Student: The target is a bacterial GIY-YIG domain-containing protein, possibly just one domain of it, and the binder is a nanobody.

Target sequence: MYYVYVLKNEEGELYIGQTSDLKARLKAHNEAKNRSTRGHRWEVVYYEAYKAKEDALDRERQLKKHGQAKRWLKQRIARSLQSST

Starting nanobody: QVQLVESGGGLVQAGGSLRLSCAASGNLSNVLTMGWYRQTPGSQRELVATINRFGGRFAGNTNYVDSVKGRFTISGDNAKNTVYLQMSSLKPEDTAVYYCNLLRLPPYRDRLEAYWGQGTQVTVSS

Predicted complex (target, then binder):
């Protein structure tokens, strides 16, 4: 399976990515091995899974654009974007 | 850029009711949710209830912490940009400072902006 995911950090920043191994990728983000996410603590707030890699890549591109797909996703997961504190 | 003014707190007997209000003003574009958190001394704030907002209107999508389900109801008034928390069957463990919260996610940014009121005390005596 190929995953398109959304991370949130302690400052409320969001990050969108694609991977075939979500657990390993989250570990890499939190171990400061990724330049775009270095220096923060990250949690997964949403993911989608695709059988075809190309479908996941297309979805990742769609969500990285500032458009209606990203806007609707943010609204759909508004509860998941809440901080517990 | 956003100001939140809470009201409606106070002292009430166990089993009683209170209604909290939170009026929002300022830049209300791209608001995702409004809601309530509560905090006791020495603890982190706890989410109590939220209501989603879409297209400048409160939607029916709500969220509650399990301990208040069936007792508390969140609602909104679009014309006043105000949310209410109707609290019923109050228990001593509901005693806390209640904070209004507003969450925005502006266009051109992937960073949430959180705004907080000053807090209103709710005290439930046994």
């Amino acid at each position: 399976m190929y995953y398109v995911y959304v991370l949130k950090n302690e400052e409320g920043e969001l990050y969108i990515g694609q991977t075939s191994d979500l657990k390993a990728r989250l570990k890499a983000h939190n171990e400061a091995k990724n330049r775009s996410t270095r220096g923060h603590r990250w949690e997964v707030v949403y993911y989608e899974a695709y059988k075809a890699k190309e479908d996941a890549l297309d979805r990742e591109r769609q969500l990285k654009k500032h458009g209606q797909a990203k806007r609707w996703l943010k609204q759909r997961i508004a509860r998941s974007l809440q901080s517990s504190t | 850029q956003v100001q939140l003014v809470e009201s409606g707190g106070g002292l009430v007997q166990a089993g009683g009711s209170l209604r909290l209000s939170c009026a929002a003003s300022g830049n209300l574009s791209n608001v995702l949710t409004m809601g309530w958190y509560r905090q006791t001394p020495g603890s982190q704030r706890e989410l109590v209830a939220t209501i989603n907002r879409f297209g400048g209107r409160f939607a029916g999508n709500t969220n509650y912490v399990d301990s208040v389900k069936g007792r508390f109801t969140i609602s909104g008034d679009n014309a006043k940009n105000t949310v209410y928390l109707q609290m019923s069957s109050l228990k001593p463990e509901d005693t806390a400072v209640y904070y209004c919260n507003l969450l925005r996610l502006p266009p051109y940014r992937d960073r949430l902006e959180a705004y907080w009121g000053q807090g209103t005390q709710v005290t439930v005596s046994s």

Where do they meet?

Tutor: The target offers a helical stretch including Lys70, Lys74, Gln75 and Leu81, a tail from Gln82 to Thr85, and a strand around Gly12 and Leu14. The nanobody's CDR3 loop lies along that strand, while CDR1, CDR2 and framework residues gather around the helix and tail. Numbering is sequential along each chain. Every structure and outcome here is computed, not measured.

Student: What does the first round, Leu103→Arg, do?

Tutor: Predicted binding is greatly reduced. Leu103 in CDR3 rests against the target's Gln82, and with arginine the nanobody has no reliable placement. A long, charged side chain may be hard to accommodate there.

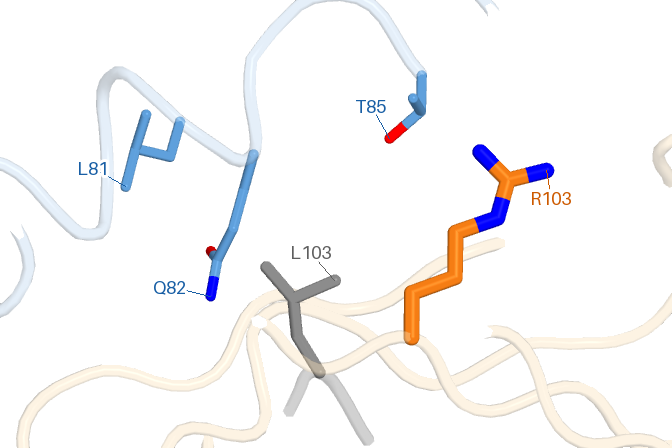
Leu103→Arg, with the old side chain gray, the new one orange, and target residues Leu81, Gln82 and Thr85 blue. These views use one predicted model apiece and draw its polar contacts as dashes; the text goes by what most predictions agree on, which may be fewer bonds.

Student: And Leu32→Asn, in CDR1?

Tutor: It ranks far lower than the start. The leucine only grazes the target's Lys74, Gln75 and Leu81, yet asparagine leaves the pose uncertain. Perhaps even loose nonpolar cover matters on this part of the helix.

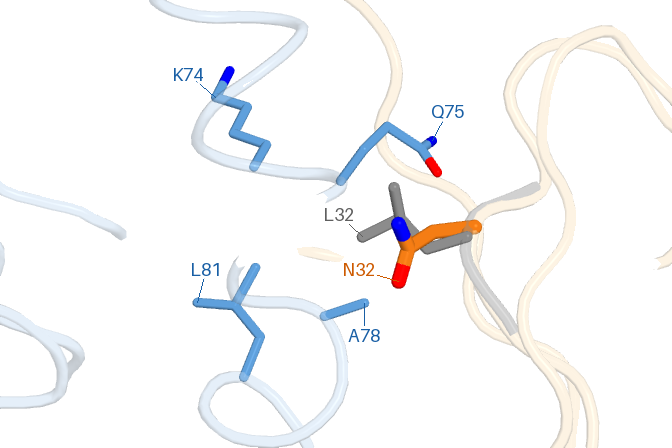
Leu32→Asn laid onto the earlier pose, near target Lys74, Gln75, Ala78 and Leu81.

Student: What about Leu105→Gly, in CDR3?

Tutor: Predicted binding is improved, so this becomes the reference, the design that later mutations build on. Leucine lies against target Leu14 and Lys74, whereas glycine hardly reaches Lys74. That lysine loses its salt bridge to binder Asp110 but gains packing from Leu32 and a hydrogen bond to Pro106's backbone. Binder Leu103 also meets target Leu81. Removing bulk may let the loop settle closer.

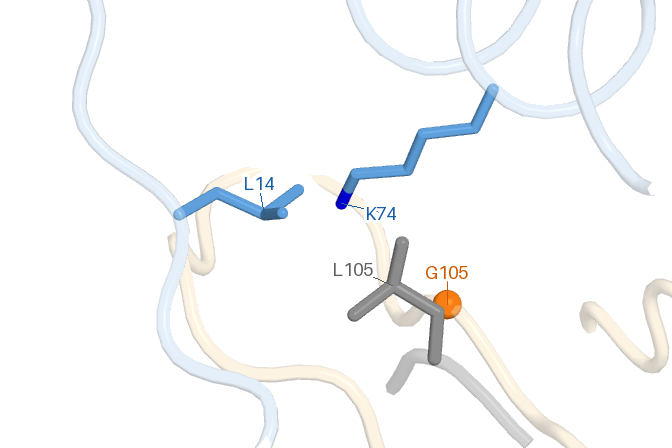
Leu105→Gly beside target Leu14 and Lys74.

Student: How does Gly105→His compare?

Tutor: It ranks lower, and glycine stays. Histidine touches and hydrogen-bonds to target Lys74, but binder Pro106 loses its bond to that lysine, and Tyr108 leaves target Gly67. A new contact can apparently cost more than it brings.

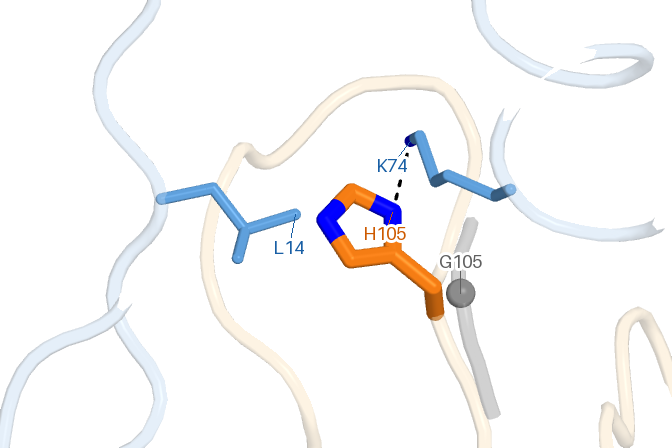
Gly105→His beside target Leu14 and Lys74.

Student: What happens with Tyr108→Phe?

Tutor: Predicted binding is essentially unchanged, and the reference stands. Without its hydroxyl, this CDR3 ring no longer stays against target Gly67. Elsewhere, binder Leu103 gains target Gln82 while Asn63 loses target Arg79, so the changes may balance.

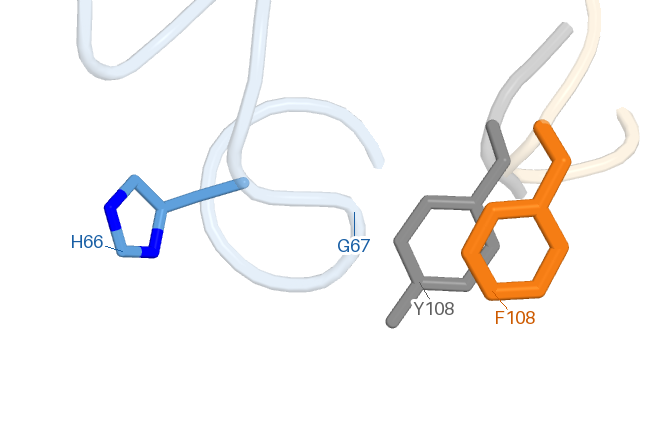
Tyr108→Phe near target His66 and Gly67.

Student: And Thr50→Tyr, in CDR2?

Tutor: This is expected to be a weaker binder. Threonine sits against the target's Gln82 and hydrogen-bonds to it. Tyrosine gives no trustworthy pose, possibly because its ring is too large for the space.

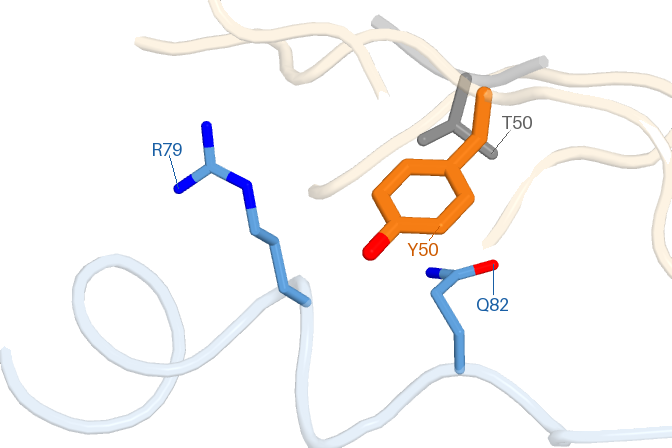
Thr50→Tyr near target Arg79 and Gln82.

Student: What about the pair Thr50→Leu/Leu112→Tyr?

Tutor: It ranks far lower, with no dependable pose. Leucine at 50 cannot supply threonine's hydrogen bond. Leu112 in CDR3 nestles among target Lys8, Gly12, Leu14 and Leu81, pairing backbones with Gly12, and tyrosine might crowd that pocket. Either mutation, or both, could be responsible.

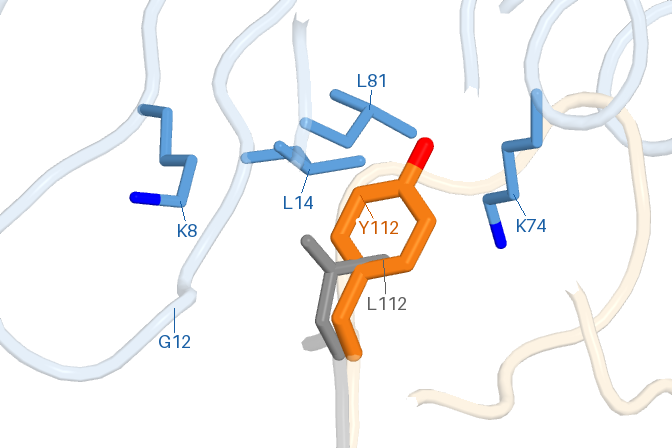
Leu112→Tyr laid onto the earlier pose, among target Lys8, Gly12, Leu14 and Leu81.

Student: And Thr50→Asn alone?

Tutor: Predicted binding is reduced. Asparagine only brushes target Gln82, which now hydrogen-bonds to binder Thr33, and binder Asn61 replaces Asn63 against target Arg79. Polarity alone seems insufficient at 50; threonine's compact, branched shape probably matters too.

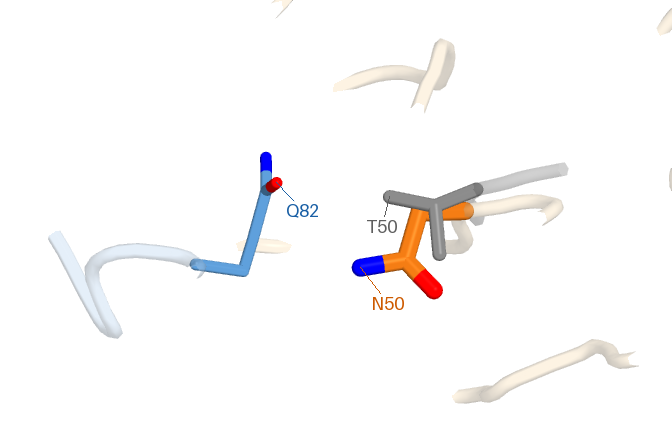
Thr50→Asn beside target Gln82.

Student: How does Leu32→His fare?

Tutor: It is expected to be a much weaker binder. In the reference, Leu32 leans on target Lys74 and Gln75, whose side chains have carbon stems beneath polar tips. Histidine leaves the placement unresolved, suggesting that a polar ring suits this surface poorly.

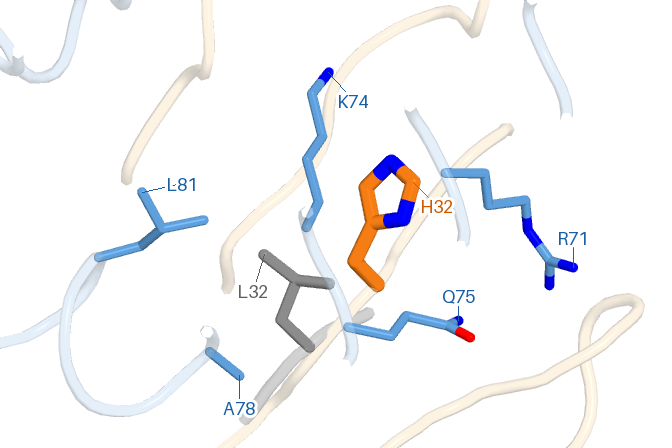
Leu32→His near target Arg71, Lys74, Gln75, Ala78 and Leu81.

Student: What does Asp110→Ile do?

Tutor: Predicted binding is sharply reduced. This CDR3 aspartate forms a salt bridge with target Lys70 and pairs backbones with target Leu14. With isoleucine, no convincing pose emerges. The lost charge may be what helps hold the loop against the strand.

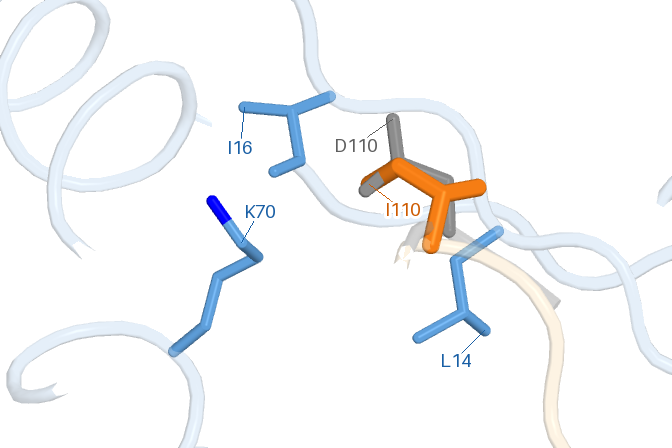
Asp110→Ile near target Leu14, Ile16 and Lys70.

Student: And Leu103→Phe?

Tutor: It ranks far below the reference. Leucine fits against target Leu81, while phenylalanine leaves the complex uncertain. Since arginine also fares badly here, size and shape seem to matter beyond hydrophobicity.

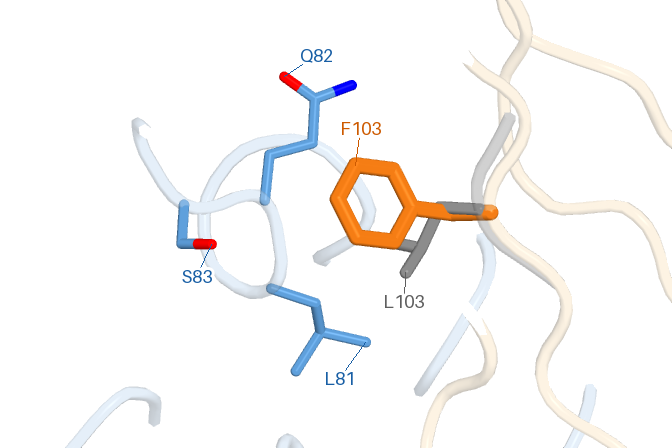
Leu103→Phe near target Leu81, Gln82 and Ser83.

Student: What about Gly55→Tyr, in CDR2?

Tutor: The ranking is about level, so it is not kept. Glycine has no lasting contact, and tyrosine reaches target Arg71. Aromatic rings often sit well against arginine, but this contact brings no evident gain.

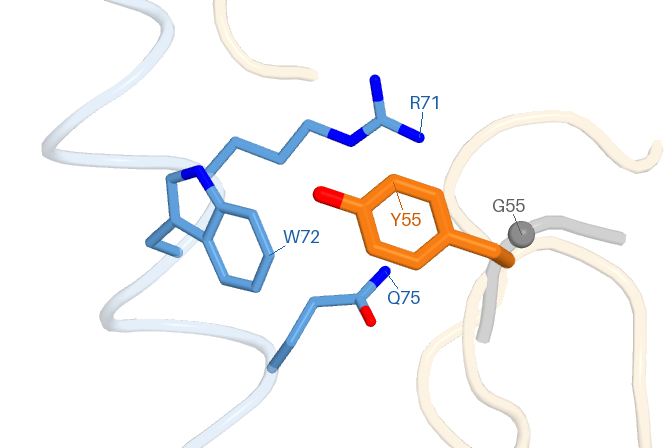
Gly55→Tyr near target Arg71, Trp72 and Gln75.

Student: How does the round with Leu32→Phe/Arg111→Glu go?

Tutor: Predicted binding is greatly reduced, and the pose is unreliable. Arg111 in CDR3 forms salt bridges with target Glu11 and Glu13, which a glutamate would probably repel. Phenylalanine may also disturb the fit against target Lys74 and Gln75, so the blame cannot be assigned.

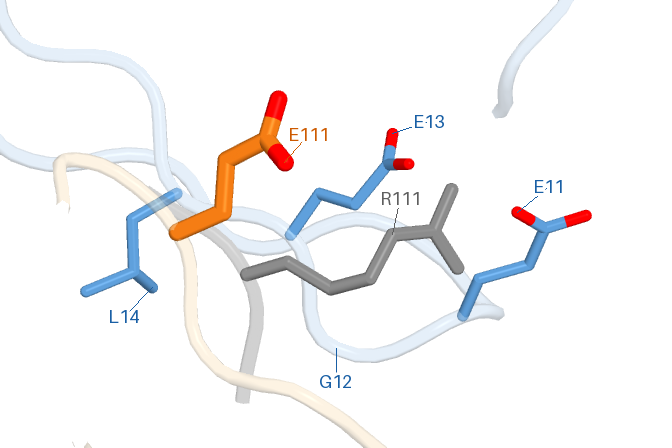
Arg111→Glu near target Glu11, Gly12, Glu13 and Leu14.

Student: And Arg109→Glu, in CDR3?

Tutor: It ranks higher and becomes the reference, keeping Gly105. Both residues hydrogen-bond to target Lys74 through the backbone. Target Gln82 trades its hydrogen bond with binder Thr50 for bonds with Thr33 and Tyr37, and gains packing from Leu103. Binder Arg111 loses its bridge to target Glu11 and its packing against Glu13. Negative charge may suit the lysine- and arginine-rich helix, though no direct side-chain contact explains the gain.

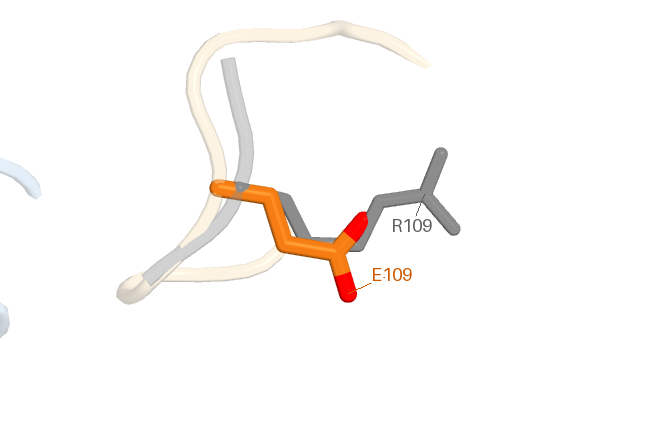
Arg109→Glu, with no target residue close enough to be drawn.

Student: What comes of Asn30→Gln/Thr33→Val, in CDR1?

Tutor: Predicted binding is about the same, and neither is kept. Either amide at 30 just skims target Arg71. Valine preserves threonine's packing against target Ala78 and Gln82 without its hydrogen bond. The bonds from binder Tyr37 to Gln82 and from Thr62 to target Arg79 also go, so these seem dispensable here.

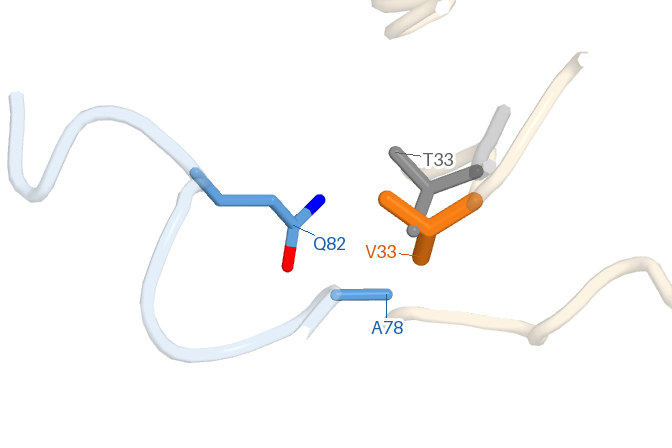
Thr33→Val beside target Ala78 and Gln82.

Student: And Pro107→Tyr/Tyr108→Gln, in CDR3?

Tutor: This is expected to be a stronger binder, and both enter the reference. Proline touches target Arg71, while tyrosine spans Arg71 and Gly67; glutamine at 108 keeps the Gly67 contact. Binder Asn30 gains a hydrogen bond to Arg71, and target Gln82 bonds again to Thr50 instead of Thr33 and Tyr37. Broader cover of the helix may help, but neither mutation can take the credit alone.

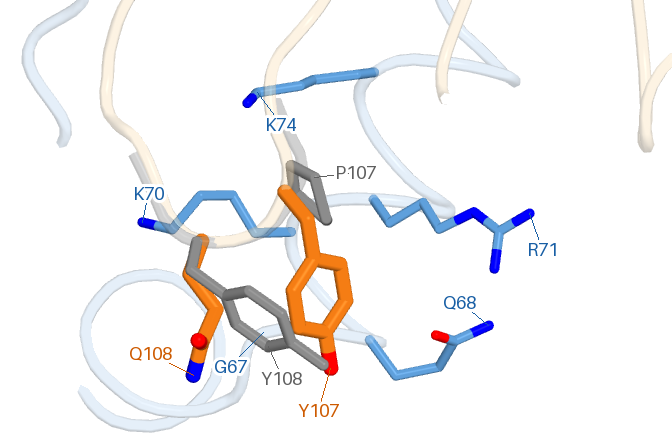
Pro107→Tyr/Tyr108→Gln near target Gly67, Gln68, Lys70, Arg71 and Lys74.

Student: What does Thr33→Tyr do?

Tutor: It ranks lower. Tyrosine keeps contact with target Gln82 but loses Ala78, and binder Thr50 and Leu103 stop packing against Gln82. The ring probably pushes into room that its neighbours need.

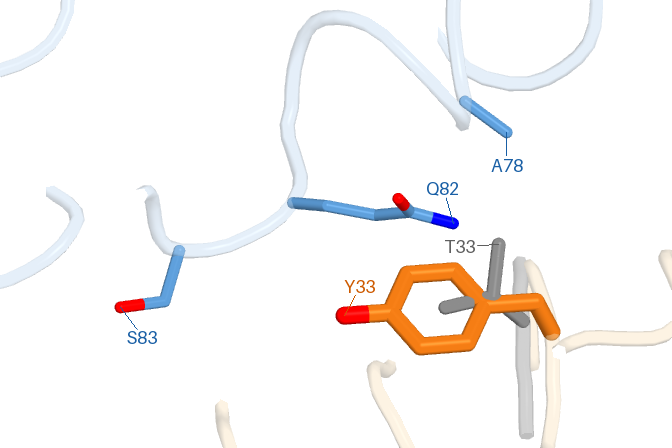
Thr33→Tyr near target Ala78, Gln82 and Ser83.

Student: Which design is best overall?

Tutor: The one carrying Leu105→Gly/Pro107→Tyr/Tyr108→Gln/Arg109→Glu. It ranks far higher than the start, with a confidently predicted interface.

Final sequence: QVQLVESGGGLVQAGGSLRLSCAASGNLSNVLTMGWYRQTPGSQRELVATINRFGGRFAGNTNYVDSVKGRFTISGDNAKNTVYLQMSSLKPEDTAVYYCNLLRGPYQEDRLEAYWGQGTQVTVSS

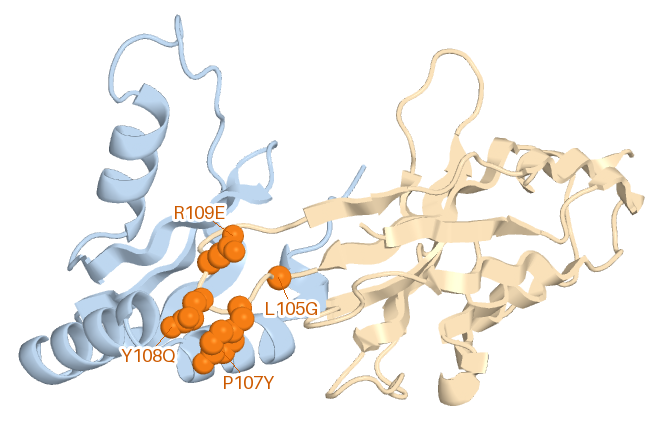
The final complex, with the target pale blue, the binder pale orange, and side chains that differ from the start as orange spheres.

Student: So what does this target want from a binder?

Tutor: Along the target's strand, the predictions favor backbone pairing by binder Asp110 and Leu112, with the aspartate's charge facing target Lys70 and the leucine tucked between Leu14 and Leu81. Against the helix they favor binder leucines at 32 and 103, and glycine at 105, which seems to let the loop's backbone reach target Lys74. Glutamate is preferred to arginine at binder position 109, and Tyr107 with Gln108 is favored as a pair. Around target Gln82, compact side chains do best: threonine at 50, and threonine or probably valine at 33.

The predictions argue against bulky rings at binder positions 33, 50 and 103, polar replacements for Leu32 or Leu103, and a hydrophobic replacement for Asp110. Enlarging Leu112 or reversing the charge of Arg111 also looks risky, though each appears only alongside another mutation.